Interviewer: A leucine on a strand of the target, an LSM domain-containing protein, offers its backbone to a nanobody's CDR3 loop. Here are the two chains, each numbered sequentially rather than by an antibody scheme.

Target: MKRSELEKYLGKVVTIKLFDNDVITGELHKTGEERFRNDQNLYIPQKCYFLINPQSCLFKSSHVKKLTEGR

Starting nanobody: EVQLLESGGGLVQAGDSLRLSCAASGRTSSIKQMGWFRQAPGKEREFVAAIASRNGRTYYADSVKGRFTISRDNAKNTVYLQMNSLKPEDTAIYYCAASRLYIVDPGLPGGPYDYWGQGTQVTVSS

How do they meet?

Designer: All structures and binding effects here are computed, not measured. That leucine is the target's Leu58, and the binder's Tyr102 and Val104 form backbone hydrogen bonds with it. Other CDR3 residues reach the target's helical Asn41, while Arg54 and Arg57 in CDR2 form salt bridges with the target's Asp22 and Asp20. This design is our first reference.

Interviewer: Taking mutations as always in the binder, what do Leu101 to Ala and Val104 to Leu do together?

Designer: Predicted binding is weaker, with no reliable pose to inspect. In the reference, Leu101 rests on target Gln55, and Val104 nestles among target Leu18, Phe19, Phe59 and His63. Alanine may offer too little surface, or leucine may crowd that pocket.

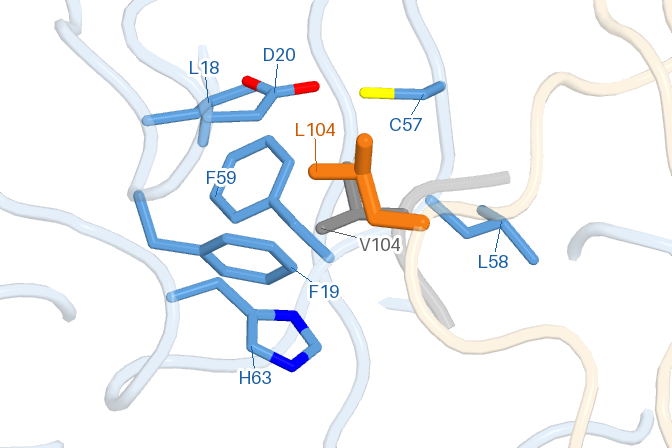
Val104 to Leu near target Leu18, Phe19, Phe59 and His63, with the old side chain gray, the new one orange and the target blue. These views use one predicted model apiece and draw its polar contacts as dashes; the description keeps to bonds found in a majority of the models.

Interviewer: What about Gly111 to Tyr?

Designer: It comes out far ahead in the prediction and becomes the reference. Glycine only grazes target Asn41, whereas tyrosine hydrogen-bonds to it and lies against both Asn41 and Pro45. Binder Arg100 and Leu101 also engage Asn41, and Leu101 gains target Leu58 as Pro112 leaves it. The ring seems to fill unused space and settle the loop.

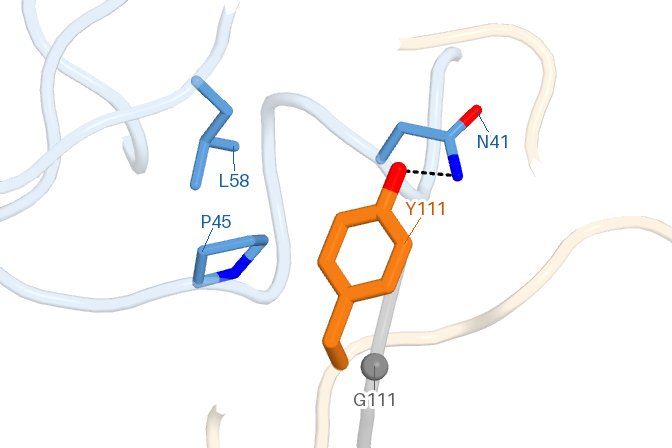
Gly111 to Tyr beside target Asn41, Pro45 and Leu58.

Interviewer: And Arg54 to Lys with Tyr111 to Phe?

Designer: That variant ranks much lower. Lysine keeps the salt bridge to target Asp22 but loses arginine's hydrogen bond to the Val23 backbone. Phenylalanine trades target Asn41 and Pro45 for Leu58, and binder Arg100 lets go of Asp39 and Asn41. Both mutations reduce hydrogen-bonding capacity, and either could contribute.

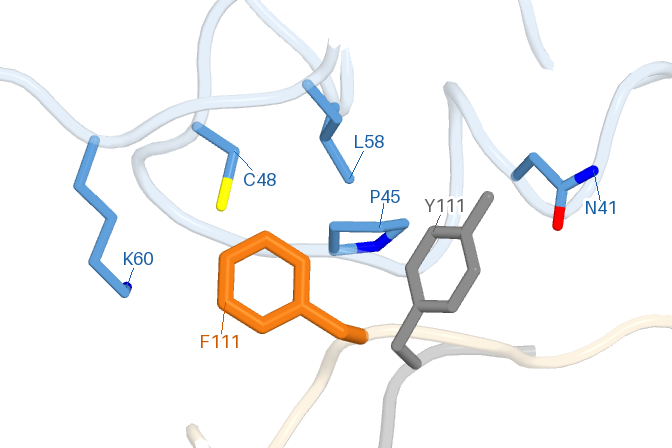
Tyr111 to Phe with target Asn41, Pro45, Cys48, Leu58 and Lys60.

Interviewer: Suppose Tyr111 to Phe comes with Tyr102 to Trp.

Designer: The pair is predicted to destabilize the complex greatly. Tryptophan keeps tyrosine's contacts with target Cys57 and the Leu58 backbone, and adds Leu18 and Asp22. However, hydrogen bonds to target Asn41 disappear at binder positions 100, 111 and 112. The extra aromatic surface does not rescue this combination.

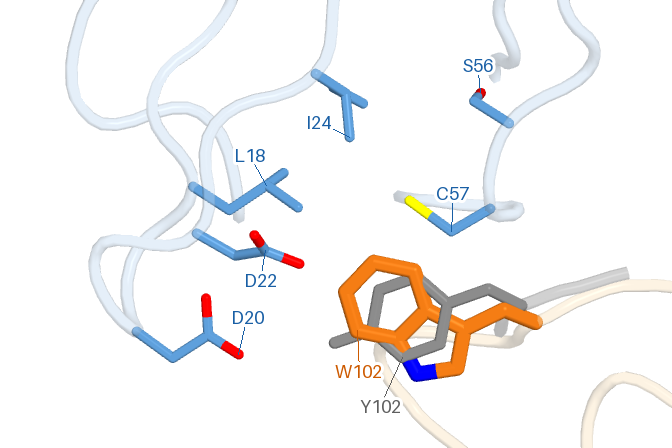
Tyr102 to Trp near target Leu18, Asp22 and Cys57.

Interviewer: How do Arg100 to Lys and Pro112 to His fare?

Designer: They are computed to be unfavorable. Arginine bridges to target Asp39 and hydrogen-bonds to Asn41, but lysine finds no lasting partner despite its matching charge. Histidine gains a hydrogen bond to target Gln40 while giving up proline's fit against Ile44 and Pro45, which may suit a compact, nonpolar ring better.

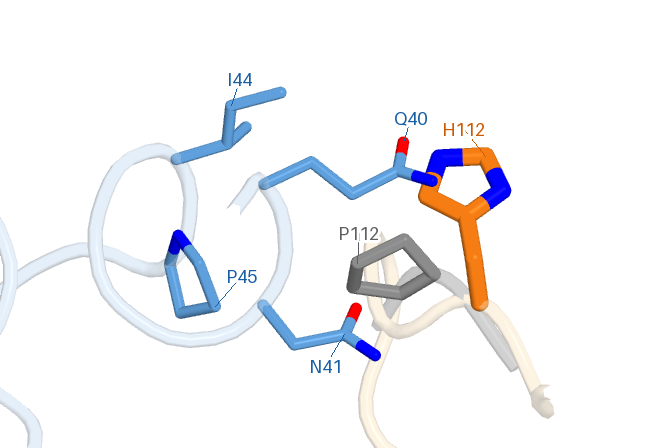
Pro112 to His beside target Gln40, Asn41, Ile44 and Pro45.

Interviewer: What happens with Val104 to Pro?

Designer: Predicted binding is much weaker. Proline still touches target Leu18 and picks up Phe19 and Cys57, but loses Phe59, His63 and the backbone hydrogen bond to Leu58. It has no amide hydrogen to donate, which probably disrupts pairing with the strand. Binder contacts with Asn41 fall away too.

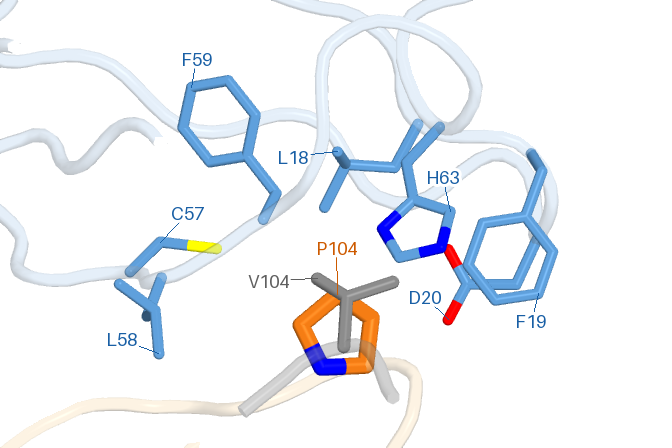
Val104 to Pro among target Leu18, Phe19, Cys57, Leu58, Phe59 and His63.

Interviewer: And Gly110 to Ser?

Designer: It falls far behind in the prediction. Both residues merely brush target Ile44, while target Leu58 exchanges binder Leu101 for Tyr111. These contacts hardly explain so large a loss. The loop may need a backbone shape that glycine adopts more easily.

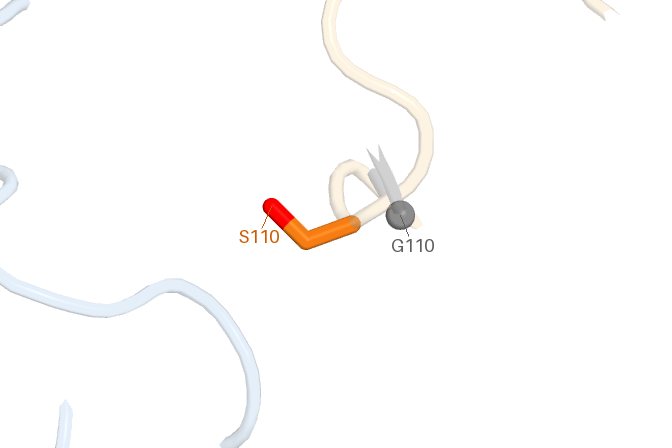
Gly110 to Ser, with no target residue close enough to draw.

Interviewer: What does Leu108 to Val do?

Designer: The variant ranks far lower. Leucine lightly touches target Cys48, Leu58 and Lys60, and valine settles against Lys60. Elsewhere, binder Leu101 leaves Asn41 and Leu58 for Gln55, and Arg100 loses Asn41. Valine branches closer to the backbone and may reshape the loop.

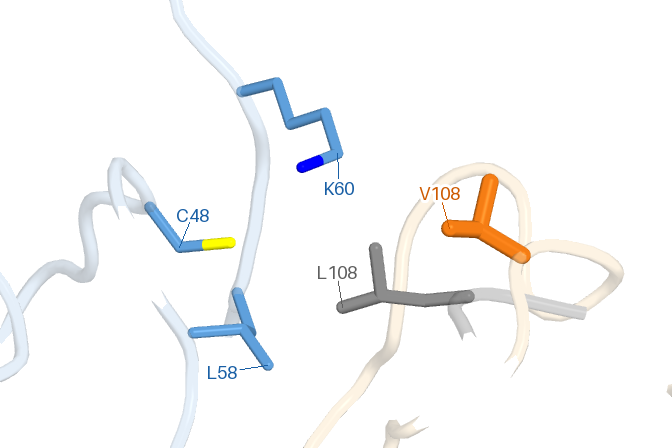
Leu108 to Val near target Cys48, Leu58 and Lys60.

Interviewer: How about Tyr111 to Phe alone?

Designer: Predicted binding is weaker. The ring keeps target Pro45 and gains Leu58, but no longer engages Asn41, and binder Arg100 and Pro112 lose their hydrogen bonds to Asn41 as well. The hydroxyl appears to support that network in this reference. Its removal may account for part of the losses in both earlier Phe111 variants.

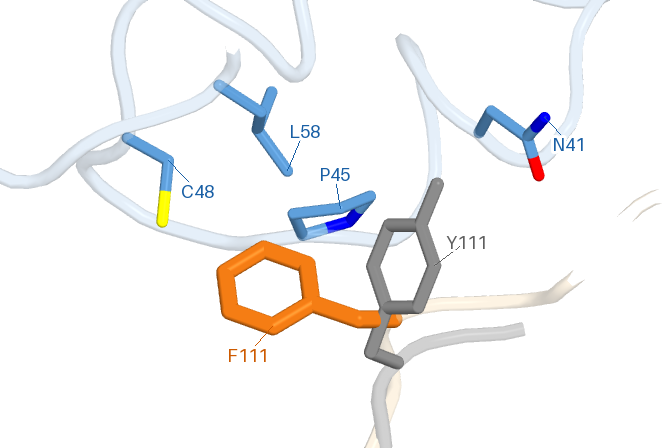
Tyr111 to Phe with target Asn41, Pro45, Cys48 and Leu58.

Interviewer: And Asp105 to Gly?

Designer: That is computed to be unfavorable. Aspartate forms a salt bridge with target Lys60 in the starting design, but in this reference it only skims His63, as does glycine. Binder Arg100 and Tyr111 lose their hydrogen bonds to Asn41, suggesting an indirect effect through the loop.

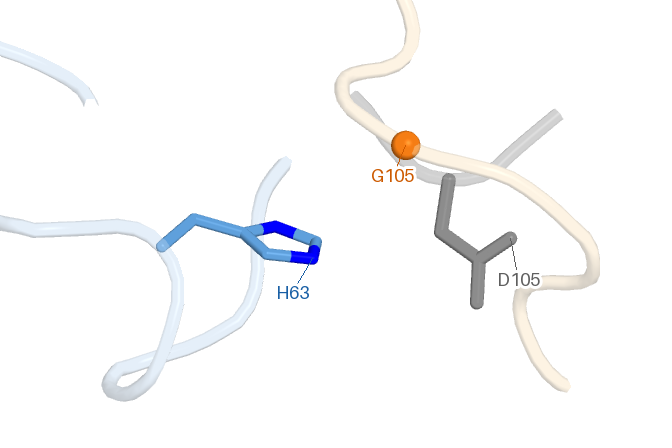
Asp105 to Gly beside target His63.

Interviewer: What if Asp105 to Arg is paired with Gly110 to Asp?

Designer: The pair comes out behind in the prediction. Light touches on target His63 and Ile44 vanish, and neither new charge finds a steady partner. Binder Pro106 gains target Phe19 and His63, and Tyr102 gains Asp22, but Arg100 and Tyr111 again lose their bonds to Asn41. Neither mutation can be singled out.

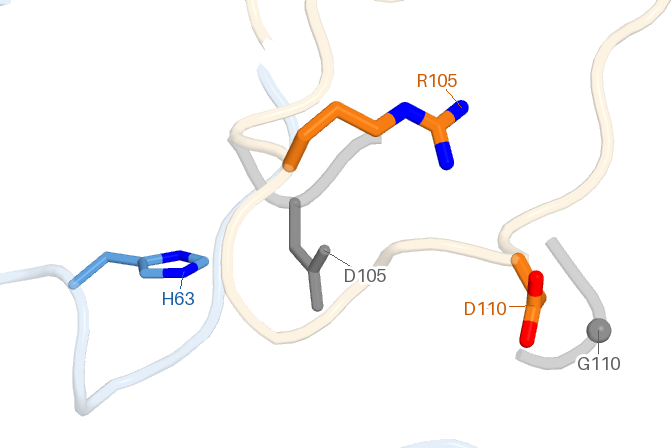
Asp105 to Arg and Gly110 to Asp, with target His63.

Interviewer: What about Tyr102 to Gly with Asp114 to Thr?

Designer: They are predicted to destabilize the complex severely, and the pose is too uncertain to read. In the reference, Tyr102 covers target Cys57 and pairs with the Leu58 backbone, while Asp114 hydrogen-bonds to Asn41. Removing the ring and the carboxylate could loosen both attachments.

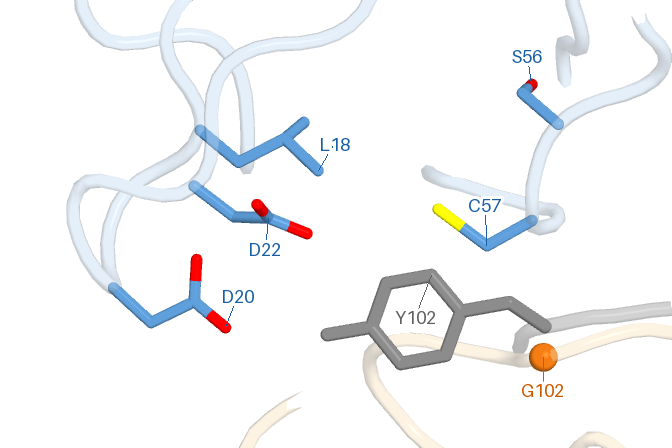
Tyr102 to Gly near target Leu18, Asp22, Ser56 and Cys57.

Interviewer: And Leu101 to Met with Tyr113 to Arg?

Designer: Predicted binding is stronger, so this becomes the reference. Flexible methionine retains leucine's contacts with target Asn41, Ser56 and Leu58 and extends to Leu42 and Cys57. Arg113 makes a backbone hydrogen bond to target Gln40, where tyrosine has no stable contact. Binder Tyr111 shifts from Asn41 onto Cys48 and Leu58, and Arg100 also releases Asn41, so those hydrogen bonds are dispensable here. The gain belongs to the pair.

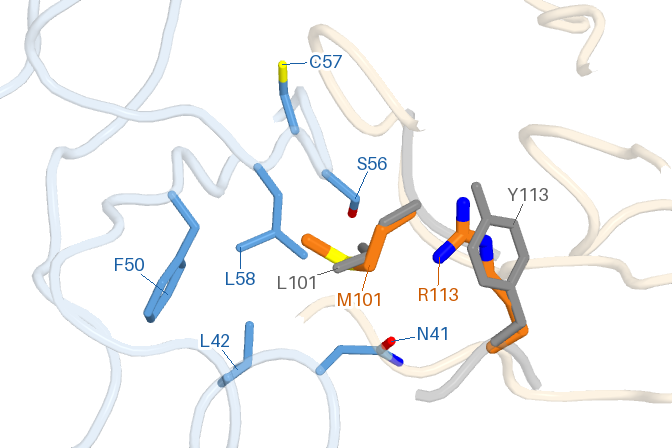
Leu101 to Met and Tyr113 to Arg, with target Asn41, Leu42, Phe50, Ser56, Cys57 and Leu58.

Interviewer: From there, what do Asp105 to Gln and Arg113 to Gln do?

Designer: This variant ranks much lower. Gln105 touches more than aspartate does, lying against target Phe19 and hydrogen-bonding to His63. But Gln113 loses the backbone bond to target Gln40, and binder Pro112 slips off Ile44. Losses along the helix, or removal of the charges, may outweigh the new contacts.

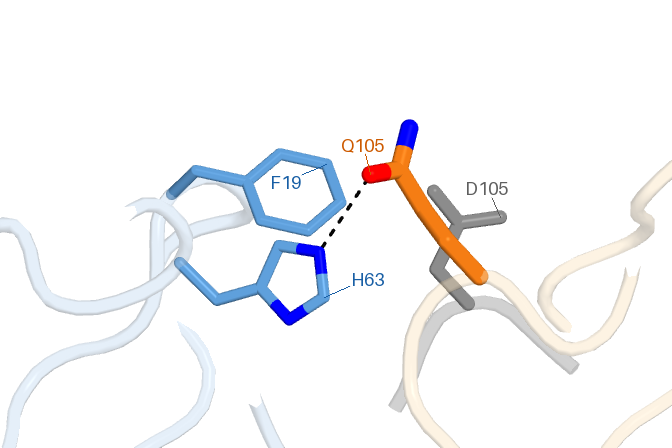
Asp105 to Gln beside target Phe19 and His63.

Interviewer: What about Arg100 to Asp?

Designer: It is computed to be unfavorable. The salt bridge to target Asp39 disappears, and the short aspartate scarcely reaches Asn41. Target Gln40 also swaps its hydrogen bond from binder Arg113 to Asp114. Together with the lysine variant, this suggests that arginine's reach and shape matter alongside its charge.

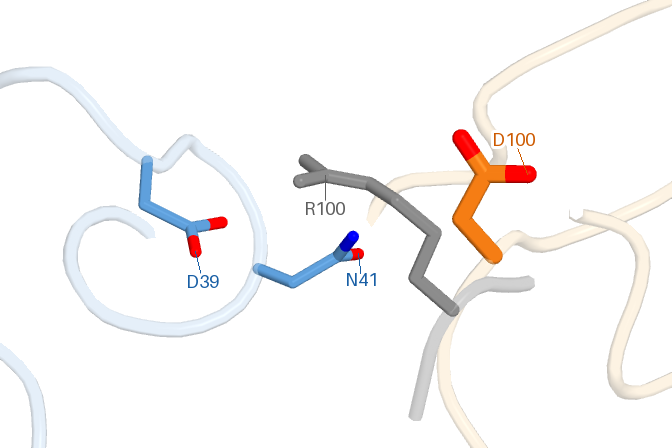
Arg100 to Asp near target Asp39 and Asn41.

Interviewer: And Asp114 to Tyr?

Designer: Predicted binding is far weaker. Aspartate's hydrogen bond to target Asn41 is lost, and tyrosine finds no regular contact. Despite some gains elsewhere, binder Tyr111 leaves Pro45 and Leu58, and Pro112 leaves Gln40. The small hydrogen-bond acceptor probably helps position this stretch of CDR3.

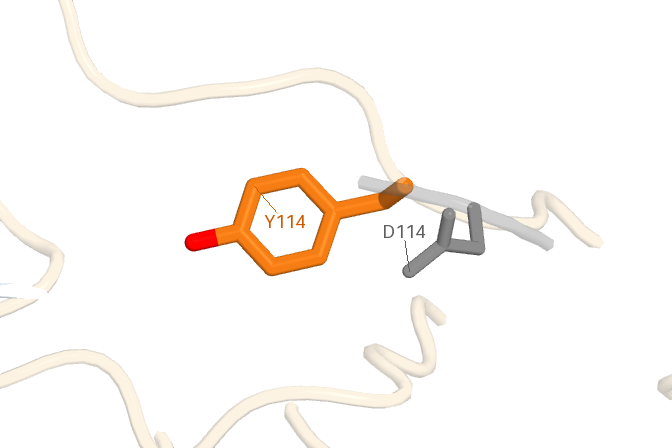
Asp114 to Tyr, with the old binder laid onto the new pose and no target residue close enough to draw.

Interviewer: How does Gly110 to Ser behave in this reference?

Designer: It again lands far behind in the prediction. Glycine grazes target Ile44 and Pro45, serine only Ile44, and binder Pro112 loses Ile44. The repeat supports a role in loop shape, though the contacts leave the cause open.

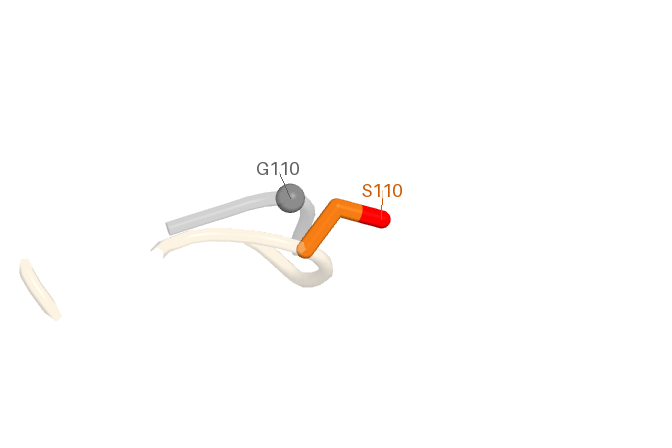
Gly110 to Ser, with no target residue near enough to show.

Interviewer: What about Arg57 to Asp with Ser99 to Lys?

Designer: They are predicted to destabilize the complex greatly, and no dependable pose emerges. Binder Arg57 forms a salt bridge with target Asp20, which aspartate would likely repel. Ser99 sits just within reach of target Asn41, where lysine might crowd the loop. Either could be responsible.

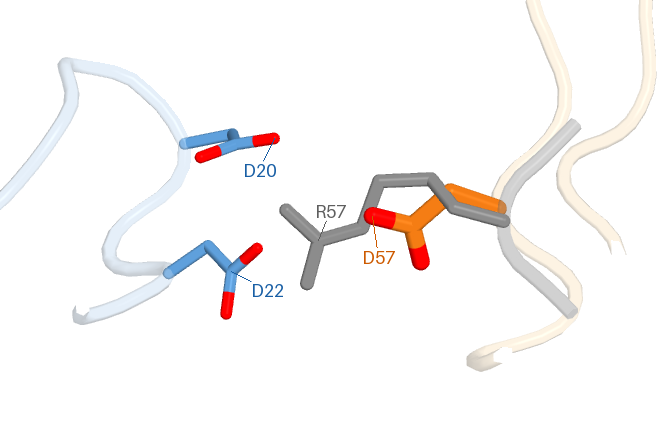
Arg57 to Asp near target Asp20 and Asp22.

Interviewer: Which design stands best overall?

Designer: The one carrying Gly111 to Tyr, Leu101 to Met and Tyr113 to Arg. It ranks far higher than the start, with a confidently predicted interface.

Final nanobody: EVQLLESGGGLVQAGDSLRLSCAASGRTSSIKQMGWFRQAPGKEREFVAAIASRNGRTYYADSVKGRFTISRDNAKNTVYLQMNSLKPEDTAIYYCAASRMYIVDPGLPGYPRDYWGQGTQVTVSS

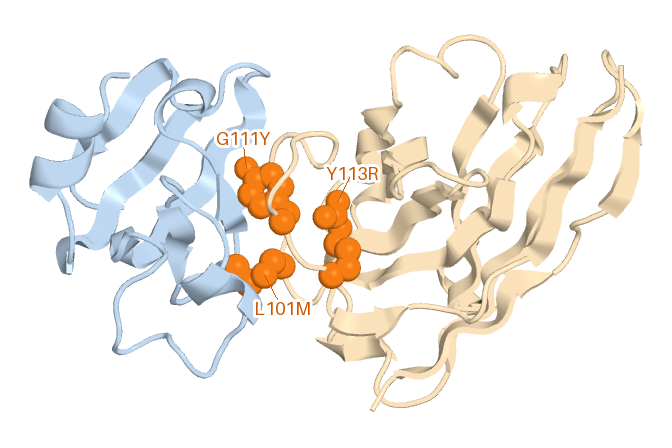
The final complex, with the target pale blue, the binder pale orange and the side chains that differ from the start as orange spheres.

Interviewer: So what does this target want from a binder?

Designer: The predictions favor backbone pairing with the target strand around Leu58, with binder Tyr102 over Cys57 and a compact Val104 in the pocket of Leu18, Phe19, Phe59 and His63. They favor a flexible hydrophobic Met101, in company with Arg113, and the rings of Tyr111 and Pro112 around target Pro45. Arginines at binder positions 54, 57 and 100 meet the target's Asp22, Asp20 and Asp39, while binder Asp114 holds Asn41.

They also favor keeping the binder's Asp105, Leu108 and Gly110, whose modest contacts suggest roles in shaping the loop. They disfavor proline at 104, serine at 110, a bulky ring at 114 and acidic side chains facing the target's aspartates.